Mutating a minibinder against a flavodoxin-like protein

The target was a flavodoxin-like domain-containing protein from Bacillota.

Target sequence: MRVLIMHSGEGKIADLAQSLQRSFEKEGSRADLVSAAEGSTPISSAPYDLVCLLSSFSGLFKPKVPVEIDNILKRCTRLEGKKGAAFVPAKLGSTKALRLLMSLMERQGMIVDYFSTLSSPADAQSAAQRLASTAR

Starting binder sequence: DELENDPEFRELAEKLLERVEEIIRELKLDPDEYEIEIGYFYLQDGRPAVVIRVISREDGFPLLYAQAFGDRKYYRVYADDGRFTREVD

The two are predicted to dock like this:
């Protein structure tokens, strides 16, 4: 499986994105990592079977994600019909933040097949195992 | 918000909701244990889109996801242990 991993580029979520990349590679997949905080180059999703989006968030009742998340989704081409997975850090407000993130992916026409909160590399490994086994 | 009153979006939403309600019955979901969200938007190429989410009141996560993108429809039932199952047509 070929996986594109896009992340908001901040602190813990960037570390978790790296853990997710390593976890997919342990499962025999190829995983490319892209920071939403870097670059403005268009990204084609066409080579990938799955696009993962990991975002930090702020706020409890009306969570917000970094504007870079909107920007990287607009930089991606061919997202309509692309299978996606959505992740946010596990903390207070995660449920609404995760639904917000899924909504942003949906607006690009993505089909979000998986979602979870992540708090540790072990969570990333569990997610990668589930996603890799579903693909075979 | 205003798209929900557009006849084209209303027709898409009504057809999609009919199928969602069938799936809810097949899964035997308790009406007191979920809520329904509906989203309306245009895709980048201008086609109408409707998304229906059946959300657990217990933990706030989606149980069933339905999308109508123009004339294509997609359905996902989410299992607790995987947060992913398979497409339902």
């Amino acid at each position: 499986m070929r996986v594109l991993i896009m992340h908001s580029g901040e602190g813990k979520i960037a570390d978790l994105a790296q853990s997710l990349q390593r976890s997919f590679e342990k499962e025999g997949s190829r995983a490319d990592l892209v920071s939403a905080a870097e670059g403005s180059t268009p990204i084609s999703s066409a080579p990938y079977d799955l696009v993962c989006l990991l975002s930090s968030f702020s706020g409890l009742f009306k969570p917000k994600v970094p504007v870079e998340i909107d920007n990287i989704l607009k930089r991606c081409t061919r997202l309509e019909g692309k299978k996606g997975a959505a992740f946010v850090p596990a903390k207070l407000g995660s449920t609404k933040a995760l639904r917000l993130l899924m909504s942003l992916m949906e607006r690009q026409g993505m089909i979000v097949d998986y979602f979870s909160t992540l708090s540790s590399p072990a969570d990333a490994q569990s997610a990668a195992q589930r996603l890799a086994s579903t693909a075979r | 918000d205003e798209l929900e009153n557009d006849p084209e979006f209303r027709e898409l939403a009504e057809k999609l909701l009919e199928r969602v309600e069938e799936i809810i019955r097949e899964l035997k979901l308790d009406p007191d244990e979920y809520e329904i969200e509906i989203g309306y938007f245009y895709l980048q190429d201008g086609r109408p889109a409707v998304v229906i989410r059946v959300i657990s009141r217990e933990d706030g996560f989606p149980l069933l996801y339905a999308q109508a993108f123009g004339d294509r429809k997609y359905y996902r039932v989410y299992a607790d242990d995987g947060r992913f199952t398979r497409e339902v047509d």

All structures and outcomes here were computed from predicted interfaces, not measured.

The first round changed the binder's aspartate 81 to glutamine, and computed binding went down. The backbone of this loop residue had hydrogen-bonded to target Arg130, whereas glutamine found no lasting partner. Binder Gln67 also lost its hydrogen bond to the backbone of target Met110. The starting design remained the incumbent, the best so far.

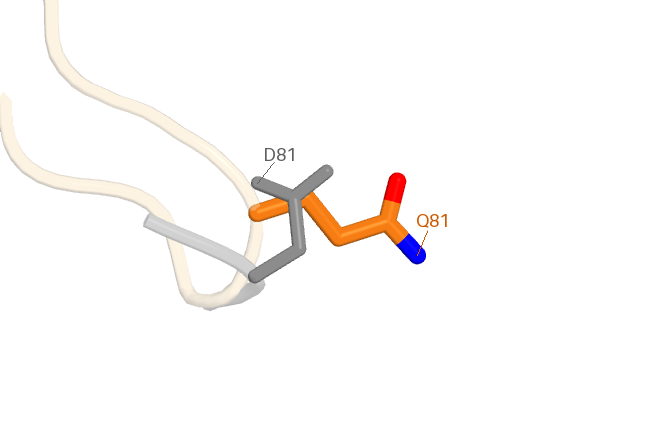
Aspartate 81 to glutamine, with the old binder laid onto the new pose, the old side chain gray and the new orange; target residues, blue in close-ups, are too distant to appear. Each close-up shows one of several predicted models, with close polar atoms joined by dashes; only those that persist from model to model count as bonds in the text.

Round two changed phenylalanine 61 to histidine, and the design ranked better. From its loop, phenylalanine had rested against target Thr95, Leu98 and Phe115; histidine held no consistent contact. The binder shifted, however, and its Leu43 and Gln44 engaged target Arg107 through packing and a backbone hydrogen bond, respectively. The benefit may have come from this repositioning. His61 was carried forward.

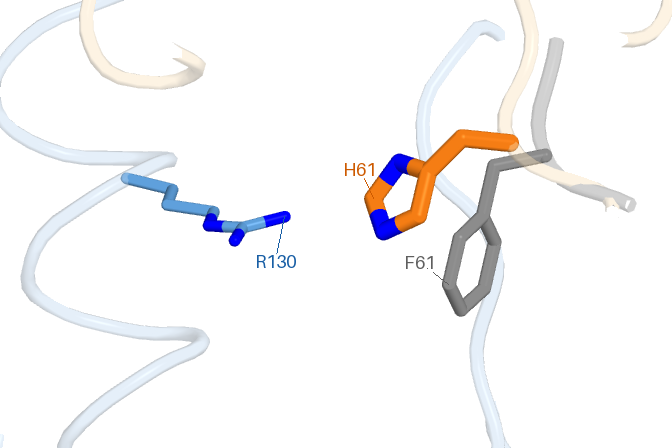
Phenylalanine 61 to histidine near target Arg130, with the old binder laid onto the new pose.

Mutating glutamine 67 to arginine, in the third strand, was predicted to destabilize the complex greatly. The hydrogen bond to the backbone of target Met110 gave way to packing against Ile111, and binder Tyr65 lost its hydrogen bond to target Glu106. A compact, neutral amide probably suited this stretch of backbone better than a long, charged side chain.

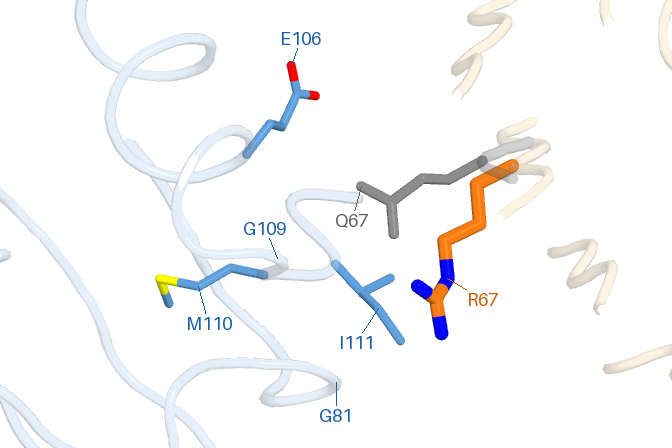
Glutamine 67 to arginine among target Glu106, Gly109, Met110 and Ile111.

In round four, arginine 53 to methionine made the design far less likely to bind, by the model. This second-strand arginine had formed a salt bridge with target Glu106 and lain against Met102 and Phe115, although close to the similarly charged Arg99. The mutant could not be placed reliably on the target, which suggested that the charge pair helped anchor the binder.

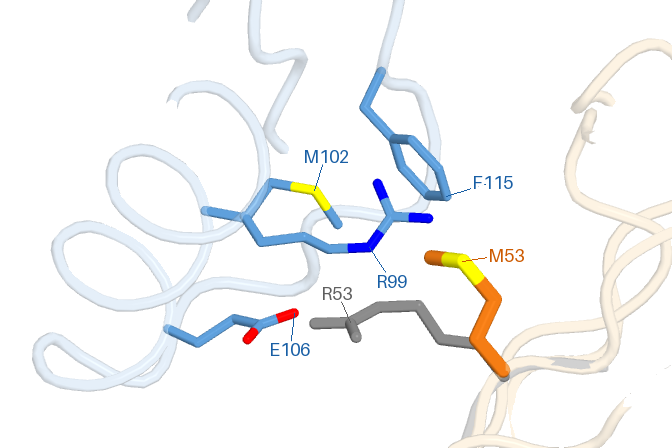
Arginine 53 to methionine, laid onto the earlier pose, with target Arg99, Met102, Glu106 and Phe115.

Next came arginine 47 to isoleucine, on the same strand, and computed binding fell sharply. A salt bridge with target Glu80 disappeared, and the short, nonpolar replacement offered no stable contact in return. That acidic site appeared to need a positive partner.

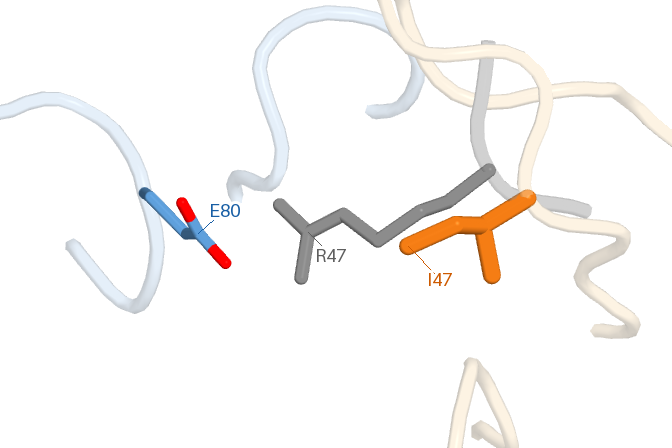
Arginine 47 to isoleucine beside target Glu80.

Round six, tyrosine 74 to valine, was predicted to boost binding. The fourth-strand tyrosine had pressed against target Lys83, Ile111 and Asp113 and hydrogen-bonded to Asp113, while valine only grazed Ile111. Other contacts were lost too, so the contacts did not explain the gain, though valine's preference for strands may have helped. This design became the incumbent.

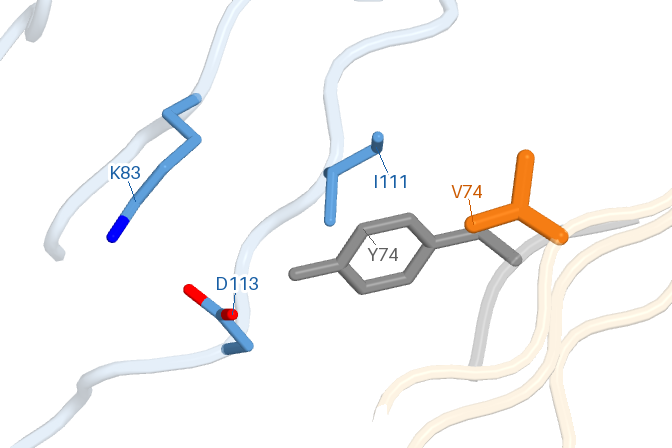
Tyrosine 74 to valine with target Lys83, Ile111 and Asp113.

Round seven combined glycine 60 to glutamate with arginine 72 to glutamine, and ranked far worse. The loop glycine had only skimmed target Phe115, whereas glutamate formed a salt bridge with Lys96. Binder position 72, in the fourth strand, stayed at the fringe of the interface. The binder moved, and its Leu43 and Arg53 lost packing against target Arg107 and Phe115, respectively. The new charge pair evidently did not compensate, but neither mutation could be blamed alone.

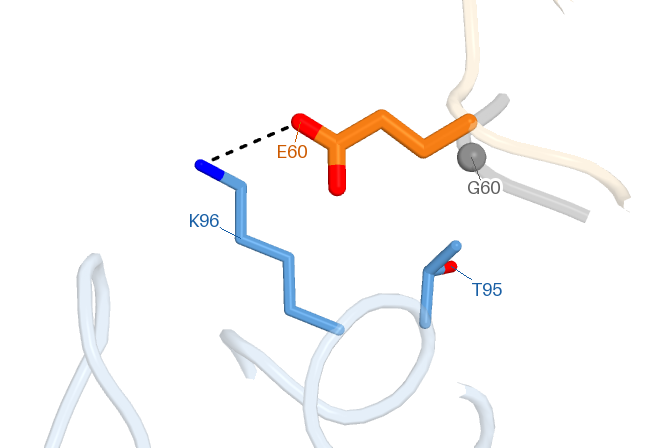
Glycine 60 to glutamate near target Thr95 and Lys96, with the old binder laid onto the new pose.

Changing glycine 82 to alanine was predicted to diminish binding. Faint contacts from this loop to target Arg130 and Thr134 were exchanged for an equally faint one to Arg136. Binder Asp59 and His61 gained contacts with target Arg130, leaving the decline unexplained; perhaps the loop needed glycine's flexibility.

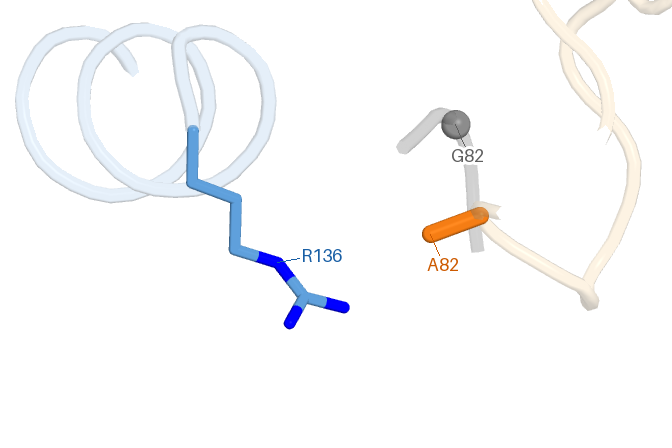
Glycine 82 to alanine near target Arg136, with the old binder laid onto the new pose.

In round nine, aspartate 81 to glutamate sent computed binding far down. The charge was preserved, yet the backbone hydrogen bond to target Arg130 dwindled to a glancing touch. Glutamate and glutamine are both one carbon longer than aspartate, so the two results at this position pointed to a need for a short side chain.

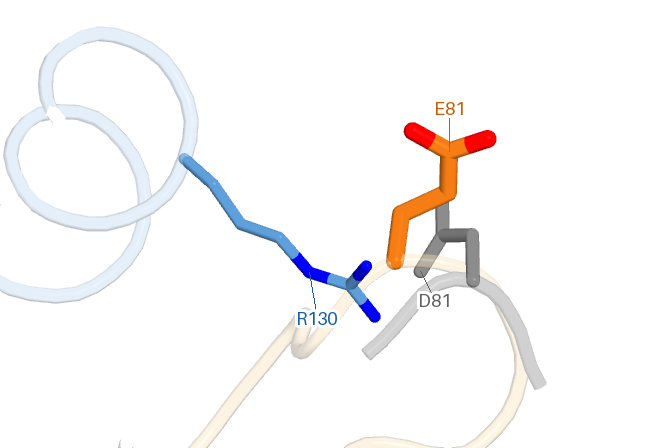
Aspartate 81 to glutamate beside target Arg130.

With the mutation of arginine 76 to asparagine, in the fourth strand, the design ranked worse. Arginine had leaned on target Ile111 and formed a salt bridge with Asp113, despite the nearby positive Lys83. Asparagine made only a hydrogen bond to Asp113, probably a poor substitute for the charge pair and the packing of a long side chain.

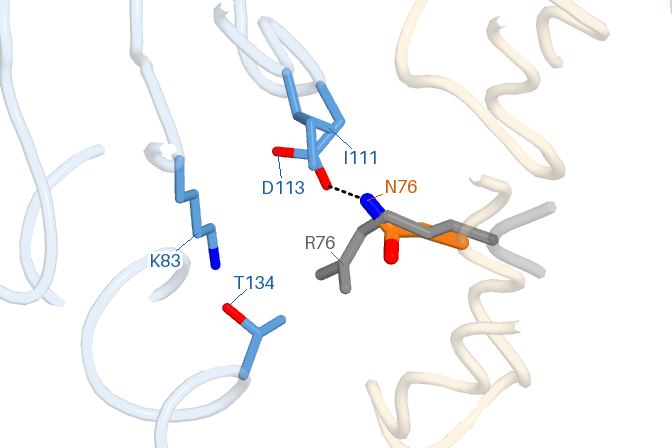
Arginine 76 to asparagine with target Lys83, Ile111, Asp113 and Thr134.

Round eleven paired glutamate 37 to tryptophan with phenylalanine 84 to asparagine, and was predicted to destabilize the complex severely. In the first strand, tryptophan traded a salt bridge with target Arg99 for packing against Thr95, Arg99, Met102 and Phe115. In the loop, asparagine gave up phenylalanine's contact with target Thr134. Binder Tyr65 also lost its hydrogen bond to target Glu106. Either mutation, or both, could have been responsible.

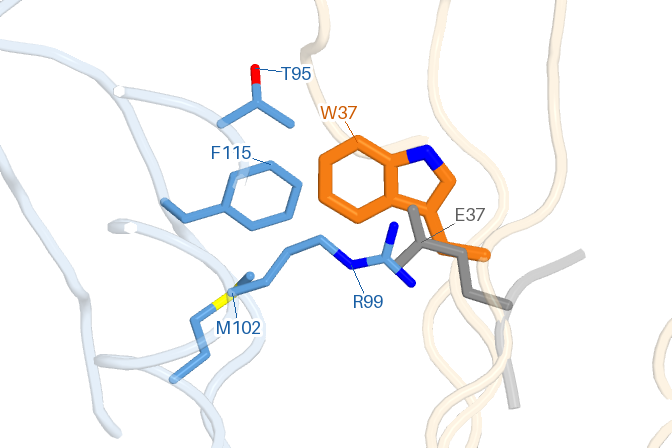
Glutamate 37 to tryptophan among target Thr95, Arg99, Met102 and Phe115.

Mutating valine 51 to tyrosine left the design much less likely to bind, by the model. The second-strand valine had sat against target Glu106; tyrosine instead met Arg107 and hydrogen-bonded to it. The binder shifted, breaking the salt bridge from its Glu37 to target Arg99 and the contact from its Phe41 to target Glu106. The ring was probably too bulky for this site.

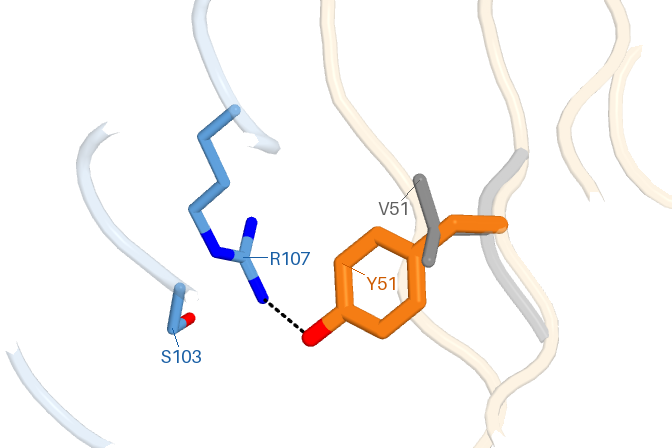
Valine 51 to tyrosine near target Ser103 and Arg107, with the old binder laid onto the new pose.

Round thirteen changed phenylalanine 84 to proline, and computed binding dropped steeply. Packing against target Thr134 vanished, as did a hydrogen bond from binder Tyr65 to the backbone of target Val112. As with asparagine, the missing aromatic ring may have mattered, and proline may also have constrained the loop.

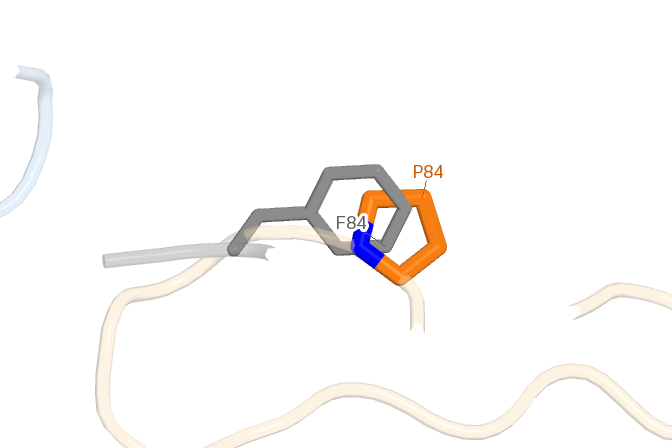
Phenylalanine 84 to proline, with the old binder laid onto the new pose and no target residue near enough to draw.

Round fourteen joined glycine 39 to aspartate with glutamine 44 to arginine, and was predicted to stabilize the complex. Where the first-strand glycine had lacked a regular partner, aspartate formed a salt bridge with target Arg107. The loop glutamine had made a backbone hydrogen bond with that same residue; arginine instead lay along target Lys74 and hydrogen-bonded to Gln108 and the backbones of Leu73 and Cys76. Its long reach and multiple donors plausibly suited that site. The binder shifted, losing the salt bridge from its Glu37 to target Arg99. Both mutations entered the incumbent, and their contributions could not be separated.

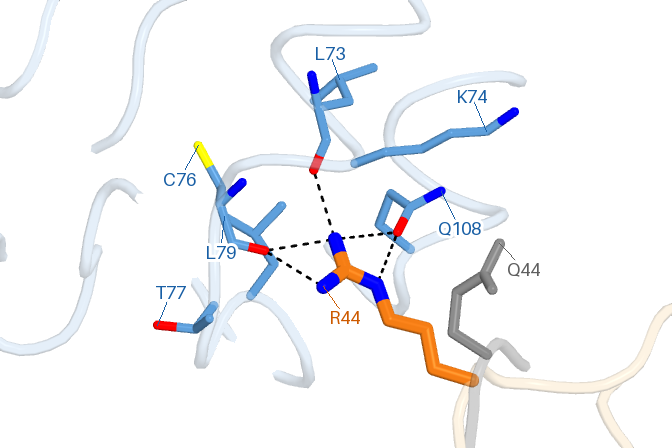
Glutamine 44 to arginine near target Leu73, Lys74, Cys76 and Gln108, with the old binder laid onto the new pose.

Leucine 12 to tyrosine, together with glutamine 67 to arginine, ranked far worse. Position 12, in the binder's first helix, had no persistent target contact before or after. At position 67, the hydrogen bond moved from the backbone of target Met110 to that of Gly109, while binder Val51 lost its packing against target Glu106. Round three made the arginine the likelier cause.

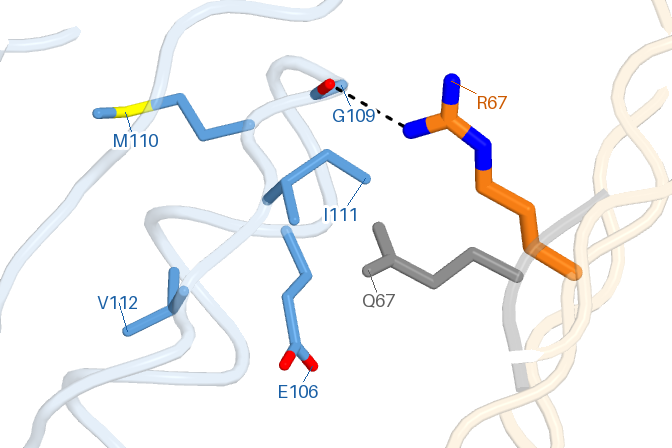
Glutamine 67 to arginine with target Glu106, Gly109, Met110, Ile111 and Val112.

Round sixteen combined arginine 53 to methionine with threonine 85 to valine, and was predicted to diminish binding greatly. Arginine's salt bridge with target Glu106 and packing against Ser103 were replaced by a light brush with Arg99. Position 85, in the binder's fifth strand, did not engage the target consistently in either form. As in round four, the lost charge pair was the probable explanation.

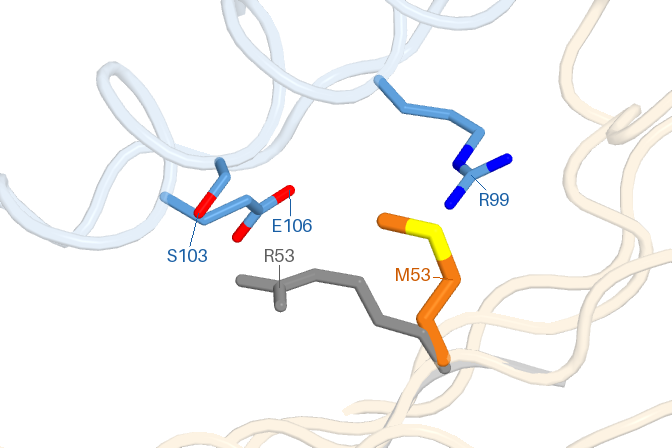
Arginine 53 to methionine with target Arg99, Ser103 and Glu106.

The incumbent from round fourteen was the best design overall, carrying Asp39, Arg44, His61 and Val74. It ranked far better than the start, and its interface was predicted with confidence.

Final binder sequence: DELENDPEFRELAEKLLERVEEIIRELKLDPDEYEIEIDYFYLRDGRPAVVIRVISREDGHPLLYAQAFGDRKVYRVYADDGRFTREVD

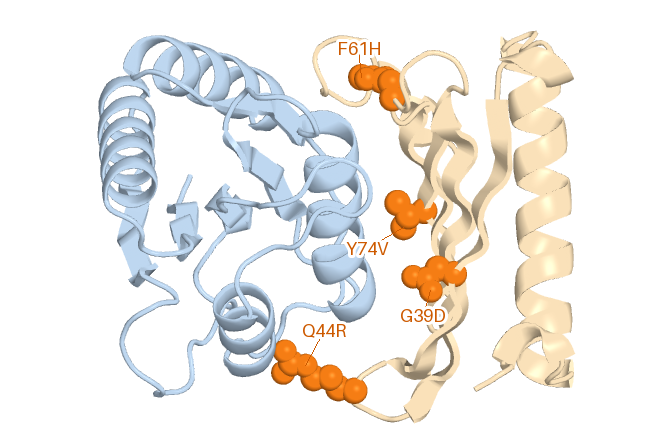
The final complex, with the target pale blue, the binder pale orange and the side chains that differ from the start as orange spheres.

Against this target, the predictions favored a sheet presenting Arg47, Arg53 and Arg76 to the target's acidic Glu80, Glu106 and Asp113, respectively. Among these arginines, they favored compact valines at binder positions 51 and 74, and a glutamine at 67 bonded to the backbone of target Met110. Binder Phe41, Tyr65, Phe69 and Tyr78 supplied aromatic packing, though none was tested by mutation. Binder Asp39 and Arg44 were favored as a pair, facing target Arg107 and the backbone around Cys76.

In the binder's other loops, the model preferred histidine at 61, a short aspartate at 81, glycine at 82 and phenylalanine at 84. The changes to avoid, by these predictions, were removing the charge from any of the three sheet arginines, placing arginine at 67 or proline at 84, and enlarging positions 51, 81 or 82, even where the larger residue brought new contacts.